User: The target is inorganic diphosphatase: MNSTCQACLLRTLFSSAFNHASIYSANDHAHLRPAESKSYGQQRLSIGITMLQHYQHDRNGNFSMTIKVFGHKSPDTDSTGSPLIWAWYLTEICGTPAEACLLGEPNTEAAFMLQRWGFNTPTIIDDVSADDKVVIVDTNNPAELPASINSADILEIIDHHMLAGGIKTLKPITITVRPVACTATIMHDLMGDKAANMPEQIKGAMLSCILSDTLGFRSPTTTDRDREVAEKIAAELELSIPDYAAELFAAKSDISRFSDAQLLRMDSKQYDIGGKSFRISVLETTSADTVLARKESLMQTMPSVASEDQVDQLLLFVIDILAEEATLLVPNDLVKQIAEKSFDATVTGDTVRLPGVVSRKKQIIPSLKF

The starting minibinder is: MLSKEEQLEIMLQVWRDQKRKFFRKYPGIFDENPDEDDLDEDNEEVVELYKKLKETMKERIREIL

Backbone model:
């Protein structure tokens, strides 16, 4: 009996090959001391050396000016891995003490990356203060950052997203924003020749960030540079990209079941229509039958979700994305009236099929009547 | 062992995550539940990118089925 059958099946989804090489390194990072480097990049190294000379250990045995590096709230793989990469670079190459932090629990893919490459989960924080020095990665949007972000001493931003506005700094800072798919791609380029000094653990994080954000290069946001960096790092790690990407995406199977409440909320928005409030959920699926198999439990859960979300009614449209057809669940007489008036439907049971309905904004909302 | 149904469920979760990443980037929305309602339909370049992403995901789903 092969315990690897699941990995083989997932490789078919994302790649045709499975990589059996292990890249775990048991070495500590003591061999990666950066402080006395004479390598090119002289001005940053000089600044890093000067900053190291001004920093002392804090009262926990660490320097009190340790820089916090973090990404956005609800961290994905890039917002988890990129803080680790940059904290390593600042600490080991620039001689500037830094630590990675997270603004929430990493998702299951990011958690897989942490385990796979031997990281401890970075410290989770929910706020910063005027005493904090910070580097922001993978975002520049205050909505994704602590409400107090503008009170902190922001030193640097490294990002690939649109400029959102709203961040204010205490002084001029370095901002690097480039039109690539992943923050780790930018970091590789900023390191220059020093990228060769990355330990396996950091290379693994970098590869994971890039493959996550590019969907294994299938995302249309993928750039040539993202591919070049990922291919170089994968070669150094002796990994097959299709095989490793399949491992990374398989981590989503650890959330193998969504609760009914999660499904009802997963792709939903609240609206006020005709004096009533609604949560209107469009649940995309490859087969309506698989969702409708749990129809009774979904309908039993709707009242509690509506109560918790303070809406008058929840509407669930199960969208078969290939057939381009909605099935509306009809748990009560109000939803029956809505279906009949809004879509000119005949409702004889607890569901109704609505051929051609696939869009909340373009088709559902404009049609709603009761 | 992953059944066909489990493989499809994983692919739908991948699609949801890809939508979050896309709308965080275009137009810069931090939202747990972004979808085509949040698409700036007047931005033709972004609309085309979204269509390509969705078609990529549909192709992966068809390969499982």
């Amino acid at each position: 009996m092969n315990s690897t059958c699941q990995a083989c099946l997932l490789r078919t989804l994302f790649s045709s090959a499975f990589n059996h090489a292990s890249i775990y390194s048991a070495n500590d990072h003591a061999h990666l001391r950066p402080a006395e480097s004479k390598s090119y990049g002289q001005q940053r190294l000089s600044i890093g050396i000067t900053m190291l000379q001004h920093y002392q250990h804090d009262r926990n045995g660490n320097f009190s000016m340790t820089i916090k590096v973090f990404g956005h709230k609800s961290p994905d793989t890039d917002s988890t891995g990129s803080p680790l990469i940059w904290a390593w670079y600042l600490t080991e190459i620039c001689g500037t003490p830094a630590e990675a932090c997270l603004l929430g629990e990493p998702n299951t893919e990011a958690a897989f990356m942490l385990q796979r490459w031997g990281f401890n989960t970075p410290t989770i924080i929910d706020d910063v203060s005027a005493d904090d020095k910070v580097v922001i990665v993978d975002t520049n949007n205050p909505a994704e950052l602590p409400a107090s972000i503008n009170s902190a001493d922001i030193l640097e931003i490294i990002d690939h997203h649109m400029l959102a506005g709203g961040i204010k700094t205490l002084k001029p800072i370095t901002i690097t924003v480039r039109p690539v798919a992943c923050t780790a791609t930018i970091m590789h380029d900023l390191m220059g020749d020093k990228a060769a000094n990355m330990p396996e653990q950091i290379k693994g994080a970098m590869l994971s960030c890039i493959l996550s954000d590019t969907l294994g290069f299938r995302s249309p946001t993928t750039t040539d540079r993202d591919r070049e960096v990922a291919e170089k790092i994968a070669a150094e790690l002796e990994l097959s990209i299709p095989d490793y990407a399949a491992e990374l995406f398989a981590a989503k199977s650890d959330i193998s079941r969504f609760s009914d409440a999660q499904l009802l909320r997963m792709d939903s928005k609240q609206y006020d229509i005709g004096g009533k409030s609604f949560r209107i959920s469009v649940l995309e699926t490859t087969s309506a039958d698989t969702v409708l198999a749990r129809k009774e439990s979904l309908m039993q859960t709707m009242p509690s979700v509506a109560s918790e979300d303070q809406v008058d009614q929840l509407l669930l449209f199960v969208i078969d994305i290939l057939a381009e057809e909605a099935t509306l669940l009809v748990p009560n007489d109000l939803v029956k009236q809505i279906a009949e008036k809004s879509f000119d439907a005949t409702v004889t049971g607890d569901t109704v099929r609505l051929p051609g309905v696939v869009s909340r904004k373009k088709q559902i909302i404009p049609s709603l009547k009761f | 062992m992953l059944s066909k149904e489990e493989q499809l469920e994983i692919m739908l979760q991948v699609w949801r995550d890809q939508k979050r990443k896309f709308f965080r980037k275009y137009p810069g929305i931090f939202d747990e539940n972004p979808d085509e309602d949040d698409l700036d339909e007047d931005n033709e370049e972004v609309v085309e990118l979204y269509k390509k992403l969705k078609e990529t995901m549909k192709e992966r789903i068809r390969e499982i089925l």

Advisor: All structures and binding outcomes here are predictions, with no measurements behind them.

User: What is the expected binding outcome of Val14→Ile in the binder?

Advisor: Probably unchanged binding. In the first helix, isoleucine keeps valine's contact with target Lys252 and also reaches Phe249, to no clear benefit. The starting design remains the current lead.

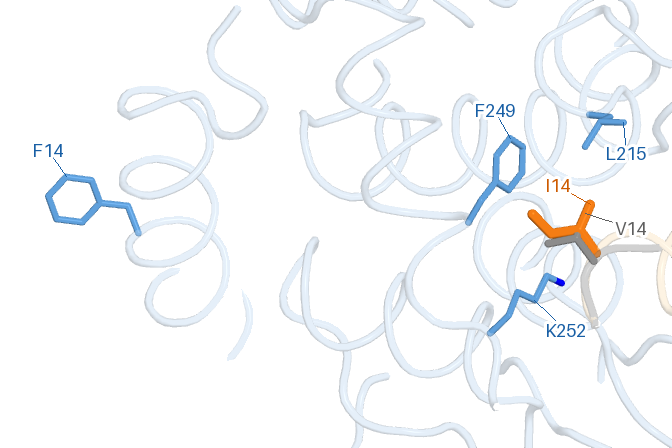
Val14→Ile, old side chain gray and new orange, with target Leu215, Phe249 and Lys252 in blue. In every panel, a dashed line is a polar contact in that particular model; only those that persist from model to model count as bonds in the text.

User: How does Leu12→His alter the interaction?

Advisor: The predicted interaction is about the same, so leucine stays. Both residues lie against target Thr285 and Thr286 from the first helix, and an added backbone hydrogen bond to Thr286 brings no evident advantage.

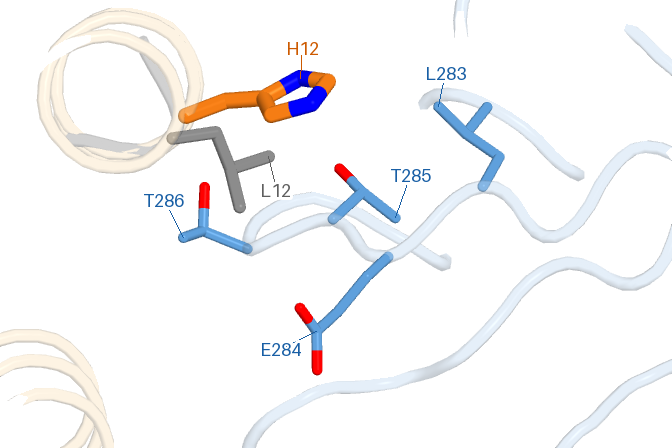
Leu12→His beside target Glu284, Thr285 and Thr286.

User: Do Thr56→Val and Leu65→His together raise affinity?

Advisor: Yes, predicted affinity improves, and this candidate becomes the current lead. In the second helix, valine rests against target Arg218 as threonine does. At the binder's tip, leucine only grazes target Leu322, whereas histidine hydrogen-bonds to the Thr286 backbone. Neither substitution can take the credit alone.

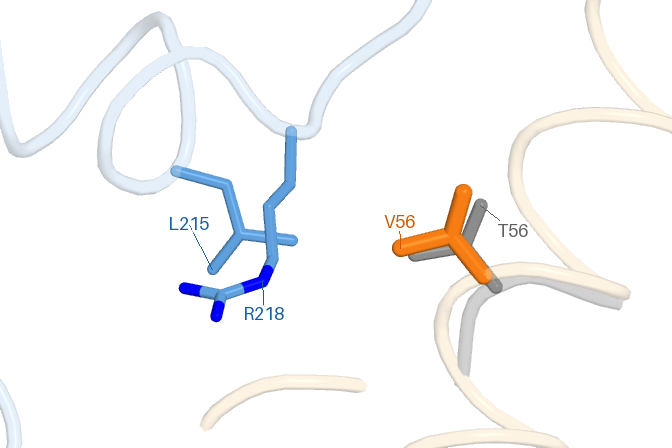
Thr56→Val with target Leu215 and Arg218.

User: Does Ile61→His impair binding?

Advisor: Yes, modelled binding is impaired, so isoleucine stays. From the second helix it nestles against target Thr286, Ile321 and Leu322. Histidine hydrogen-bonds to Thr286 but loses both hydrophobic partners, suggesting that this patch prefers a nonpolar side chain.

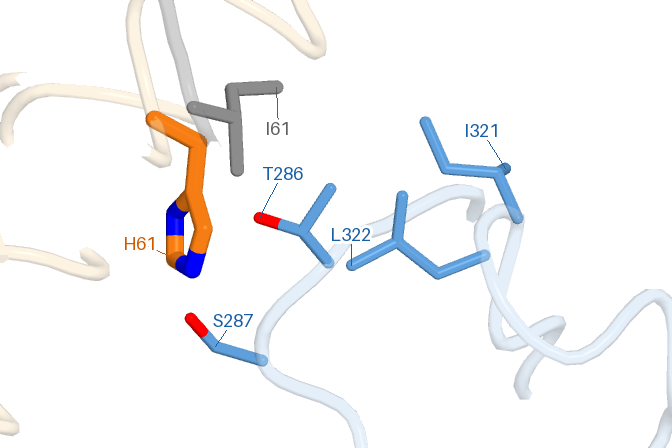
Ile61→His among target Thr286, Ile321 and Leu322.

User: What outcome is expected from Ile29→Tyr?

Advisor: Binding is predicted to be unchanged, and the substitution is dropped. Neither residue at this binder loop position touches the target steadily, though some contacts shift elsewhere.

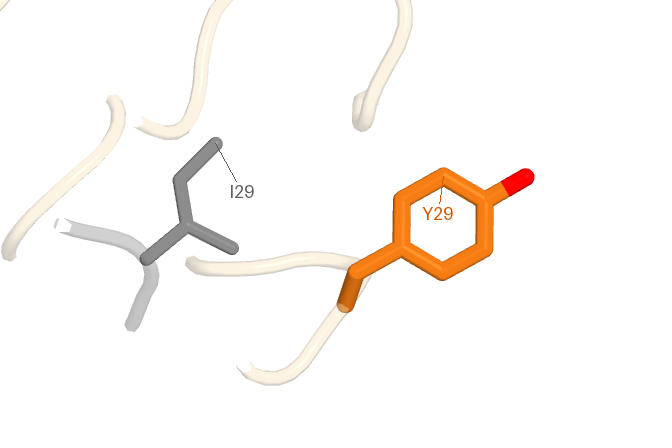
Ile29→Tyr, with the old binder overlaid on the new pose and no target residue near enough to draw.

User: How does Phe30→Ile affect the interaction?

Advisor: It leaves the computed interaction essentially unaltered. Either loop residue leans on target Glu144, so the aromatic ring seems dispensable. The current lead keeps phenylalanine.

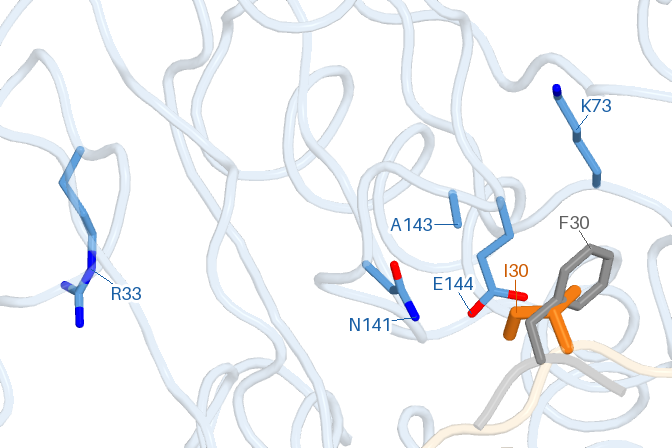
Phe30→Ile near target Asn141, Ala143 and Glu144.

User: Is Pro27→Val a gain-of-affinity substitution?

Advisor: Yes, predicted affinity improves, and valine joins the current lead. Both residues merely brush target Met162, so their own contacts don't explain it. Replacing proline may let the end of the first helix settle differently: binder Lys25 gains a backbone-to-backbone hydrogen bond with Met162, and binder Tyr26 meets target Thr221.

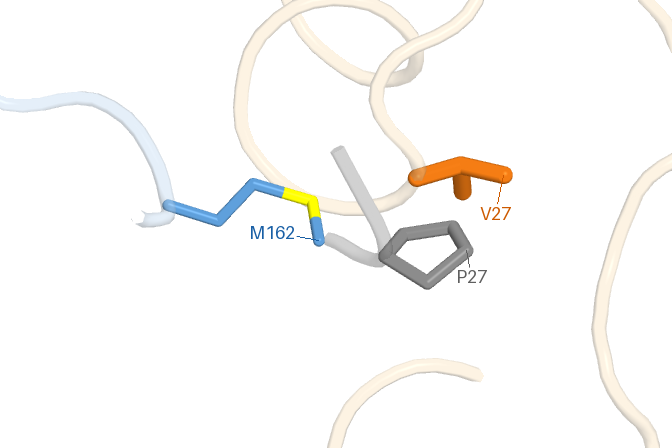
Pro27→Val beside target Met162.

User: Does Lys21→His weaken binding?

Advisor: Yes, binding is predicted to weaken, so lysine stays. From the first helix it forms salt bridges with target Asp76 and Asp213. Histidine, shorter and mostly neutral, only rests against Asp213, and the lost charge pairing is the likely cost.

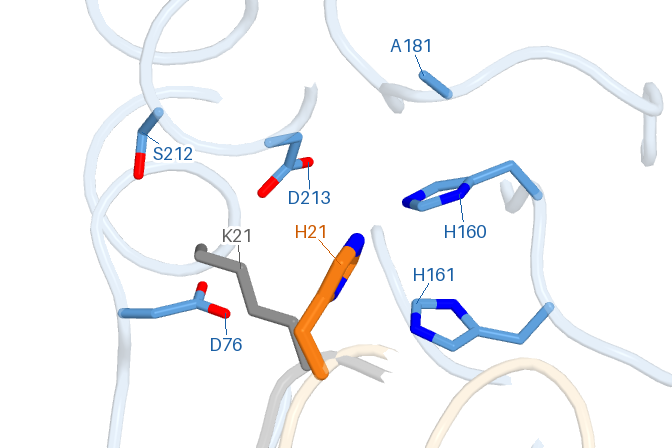
Lys21→His with target Asp76, Ser212 and Asp213.

User: What is the expected outcome of His65→Ala?

Advisor: Probably unchanged binding, and histidine is retained. In the current lead, this terminal residue only skims target Thr286 and Leu322, while alanine makes no lasting contact. The histidine side chain therefore seems inessential.

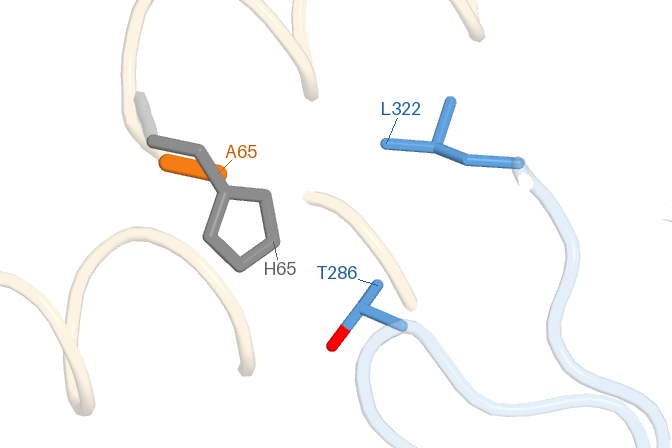
His65→Ala near target Thr286 and Leu322.

User: How does Asp38→Tyr change the interaction?

Advisor: The modelled interaction holds about level, and aspartate stays. Its salt bridge from the binder's loop to target Lys269 gives way to a glancing contact, suggesting that this charge pair contributes little.

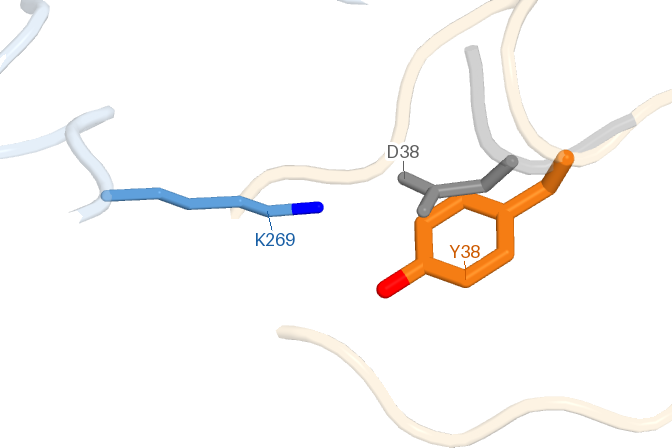
Asp38→Tyr beside target Lys269.

User: Does Arg24→Tyr increase affinity?

Advisor: No, it reduces predicted affinity, so arginine stays. Both first-helix residues fit against target His72, Glu144 and His161, but tyrosine trades the Glu144 salt bridge for a hydrogen bond to Thr139. Binder Lys21 also loses its bridge to target Asp76. This acidic region appears to favor positive charge.

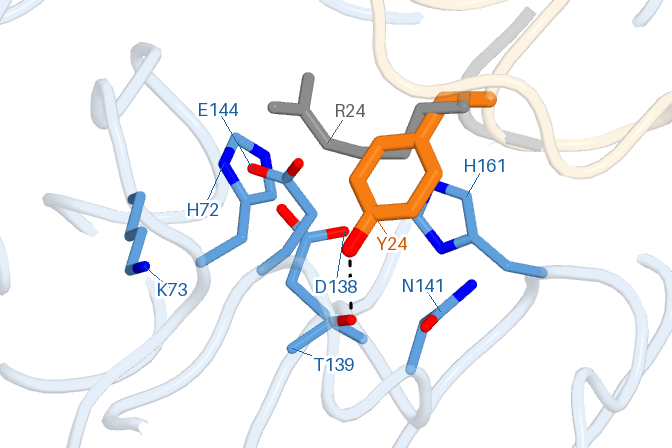
Arg24→Tyr among target His72, Thr139, Glu144 and His161.

User: Do Tyr26→Trp and Val56→Thr together impair binding?

Advisor: No, computed binding is left intact, and the current lead stands. Either first-helix ring contacts target Thr221, and either residue at binder position 56 meets target Arg218. Restoring threonine has no apparent cost in this pairing, so the source of the earlier joint gain remains unresolved.

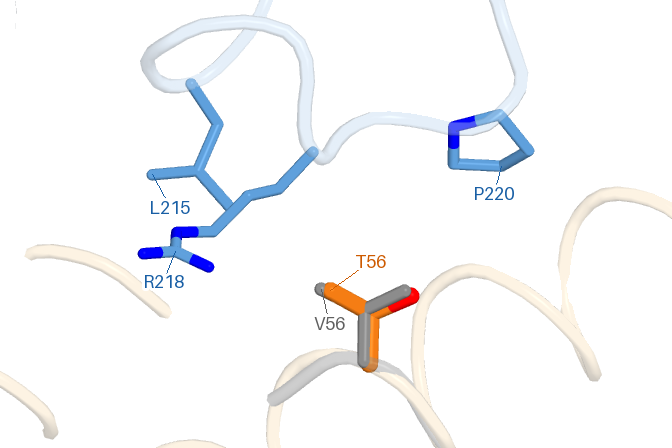
Val56→Thr with target Leu215, Arg218 and Pro220.

User: What is expected from Leu12→Asn combined with Arg24→Tyr?

Advisor: Diminished binding is predicted, and neither is kept. Asparagine hydrogen-bonds to the backbone of target Thr286 but gives up leucine's contact with Thr285. Tyrosine again forfeits the salt bridge to target Glu144. Since Arg24→Tyr is unfavorable alone, it could account for the decline, leaving asparagine's effect unknown.

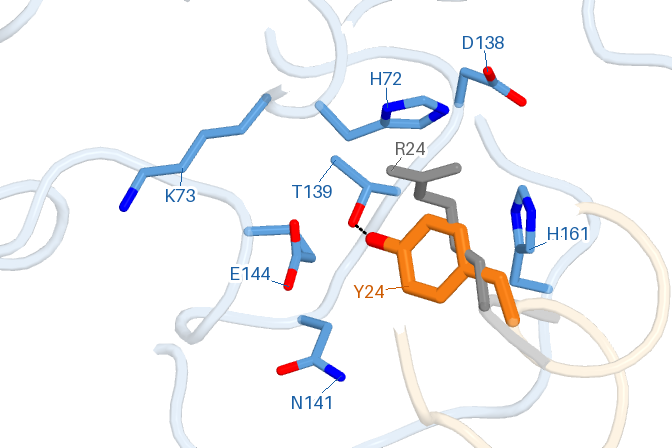
Arg24→Tyr in the paired candidate, with target His72, Thr139, Glu144 and His161.

User: How does Arg60→Met alter the interaction?

Advisor: The predicted interaction is enhanced, and methionine enters the current lead. Arginine in the second helix puts a positive charge beside target Arg218. Methionine keeps that contact without the charge and also reaches target Leu215, while binder Glu63 gains a salt bridge to Arg218. Less repulsion and added hydrophobic contact plausibly both help.

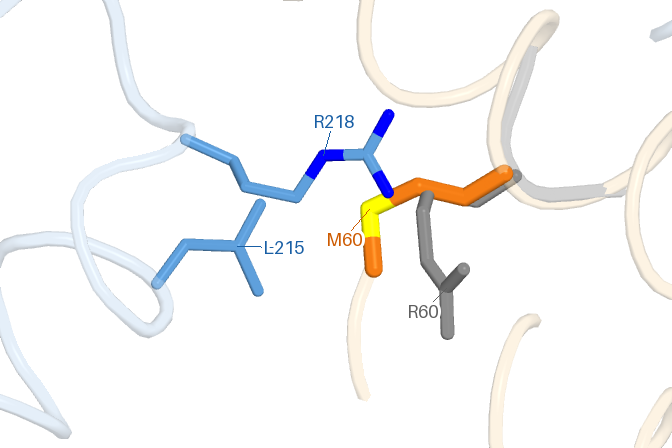
Arg60→Met beside target Leu215 and Arg218.

User: Is Tyr26→Phe a gain-of-affinity substitution?

Advisor: No, predicted affinity is about the same, so tyrosine stays. Both rings sit against target Thr221, suggesting that the hydroxyl matters little.

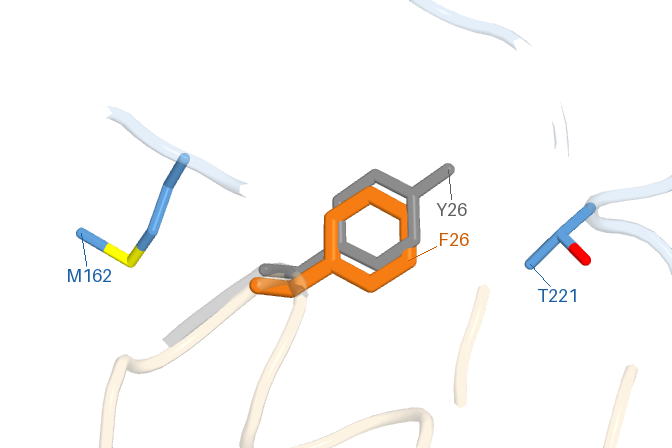
Tyr26→Phe near target Met162 and Thr221.

User: Which candidate is best overall?

Advisor: The one carrying Pro27→Val, Thr56→Val, Arg60→Met and Leu65→His, which is predicted to bind far better than the start: MLSKEEQLEIMLQVWRDQKRKFFRKYVGIFDENPDEDDLDEDNEEVVELYKKLKEVMKEMIREIH

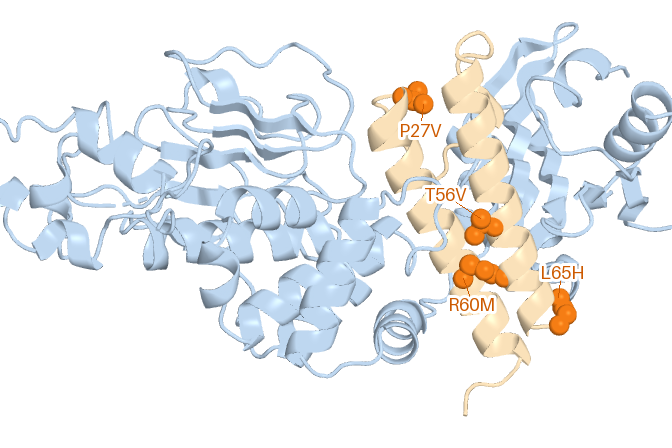
The final complex, target pale blue and binder pale orange, with side chains that differ from the start as orange spheres.

User: What does this target want from a binder?

Advisor: The predictions favor long, positive side chains at binder positions 21 and 24, with lysine facing target Asp76 and Asp213 and arginine facing Glu144. On the second helix they favor nonpolar residues: methionine at 60 against target Leu215 and Arg218, and isoleucine at 61 against Ile321 and Leu322. Valine is preferred to proline at 27, perhaps for backbone reasons, while binder positions 12, 14, 26, 29, 30, 38 and 65 each tolerate a replacement.

They argue against a positive charge at binder position 60, and against exchanging the salt bridges at 21 and 24 or the hydrophobic fit at 61 for a polar ring, even one that adds a hydrogen bond.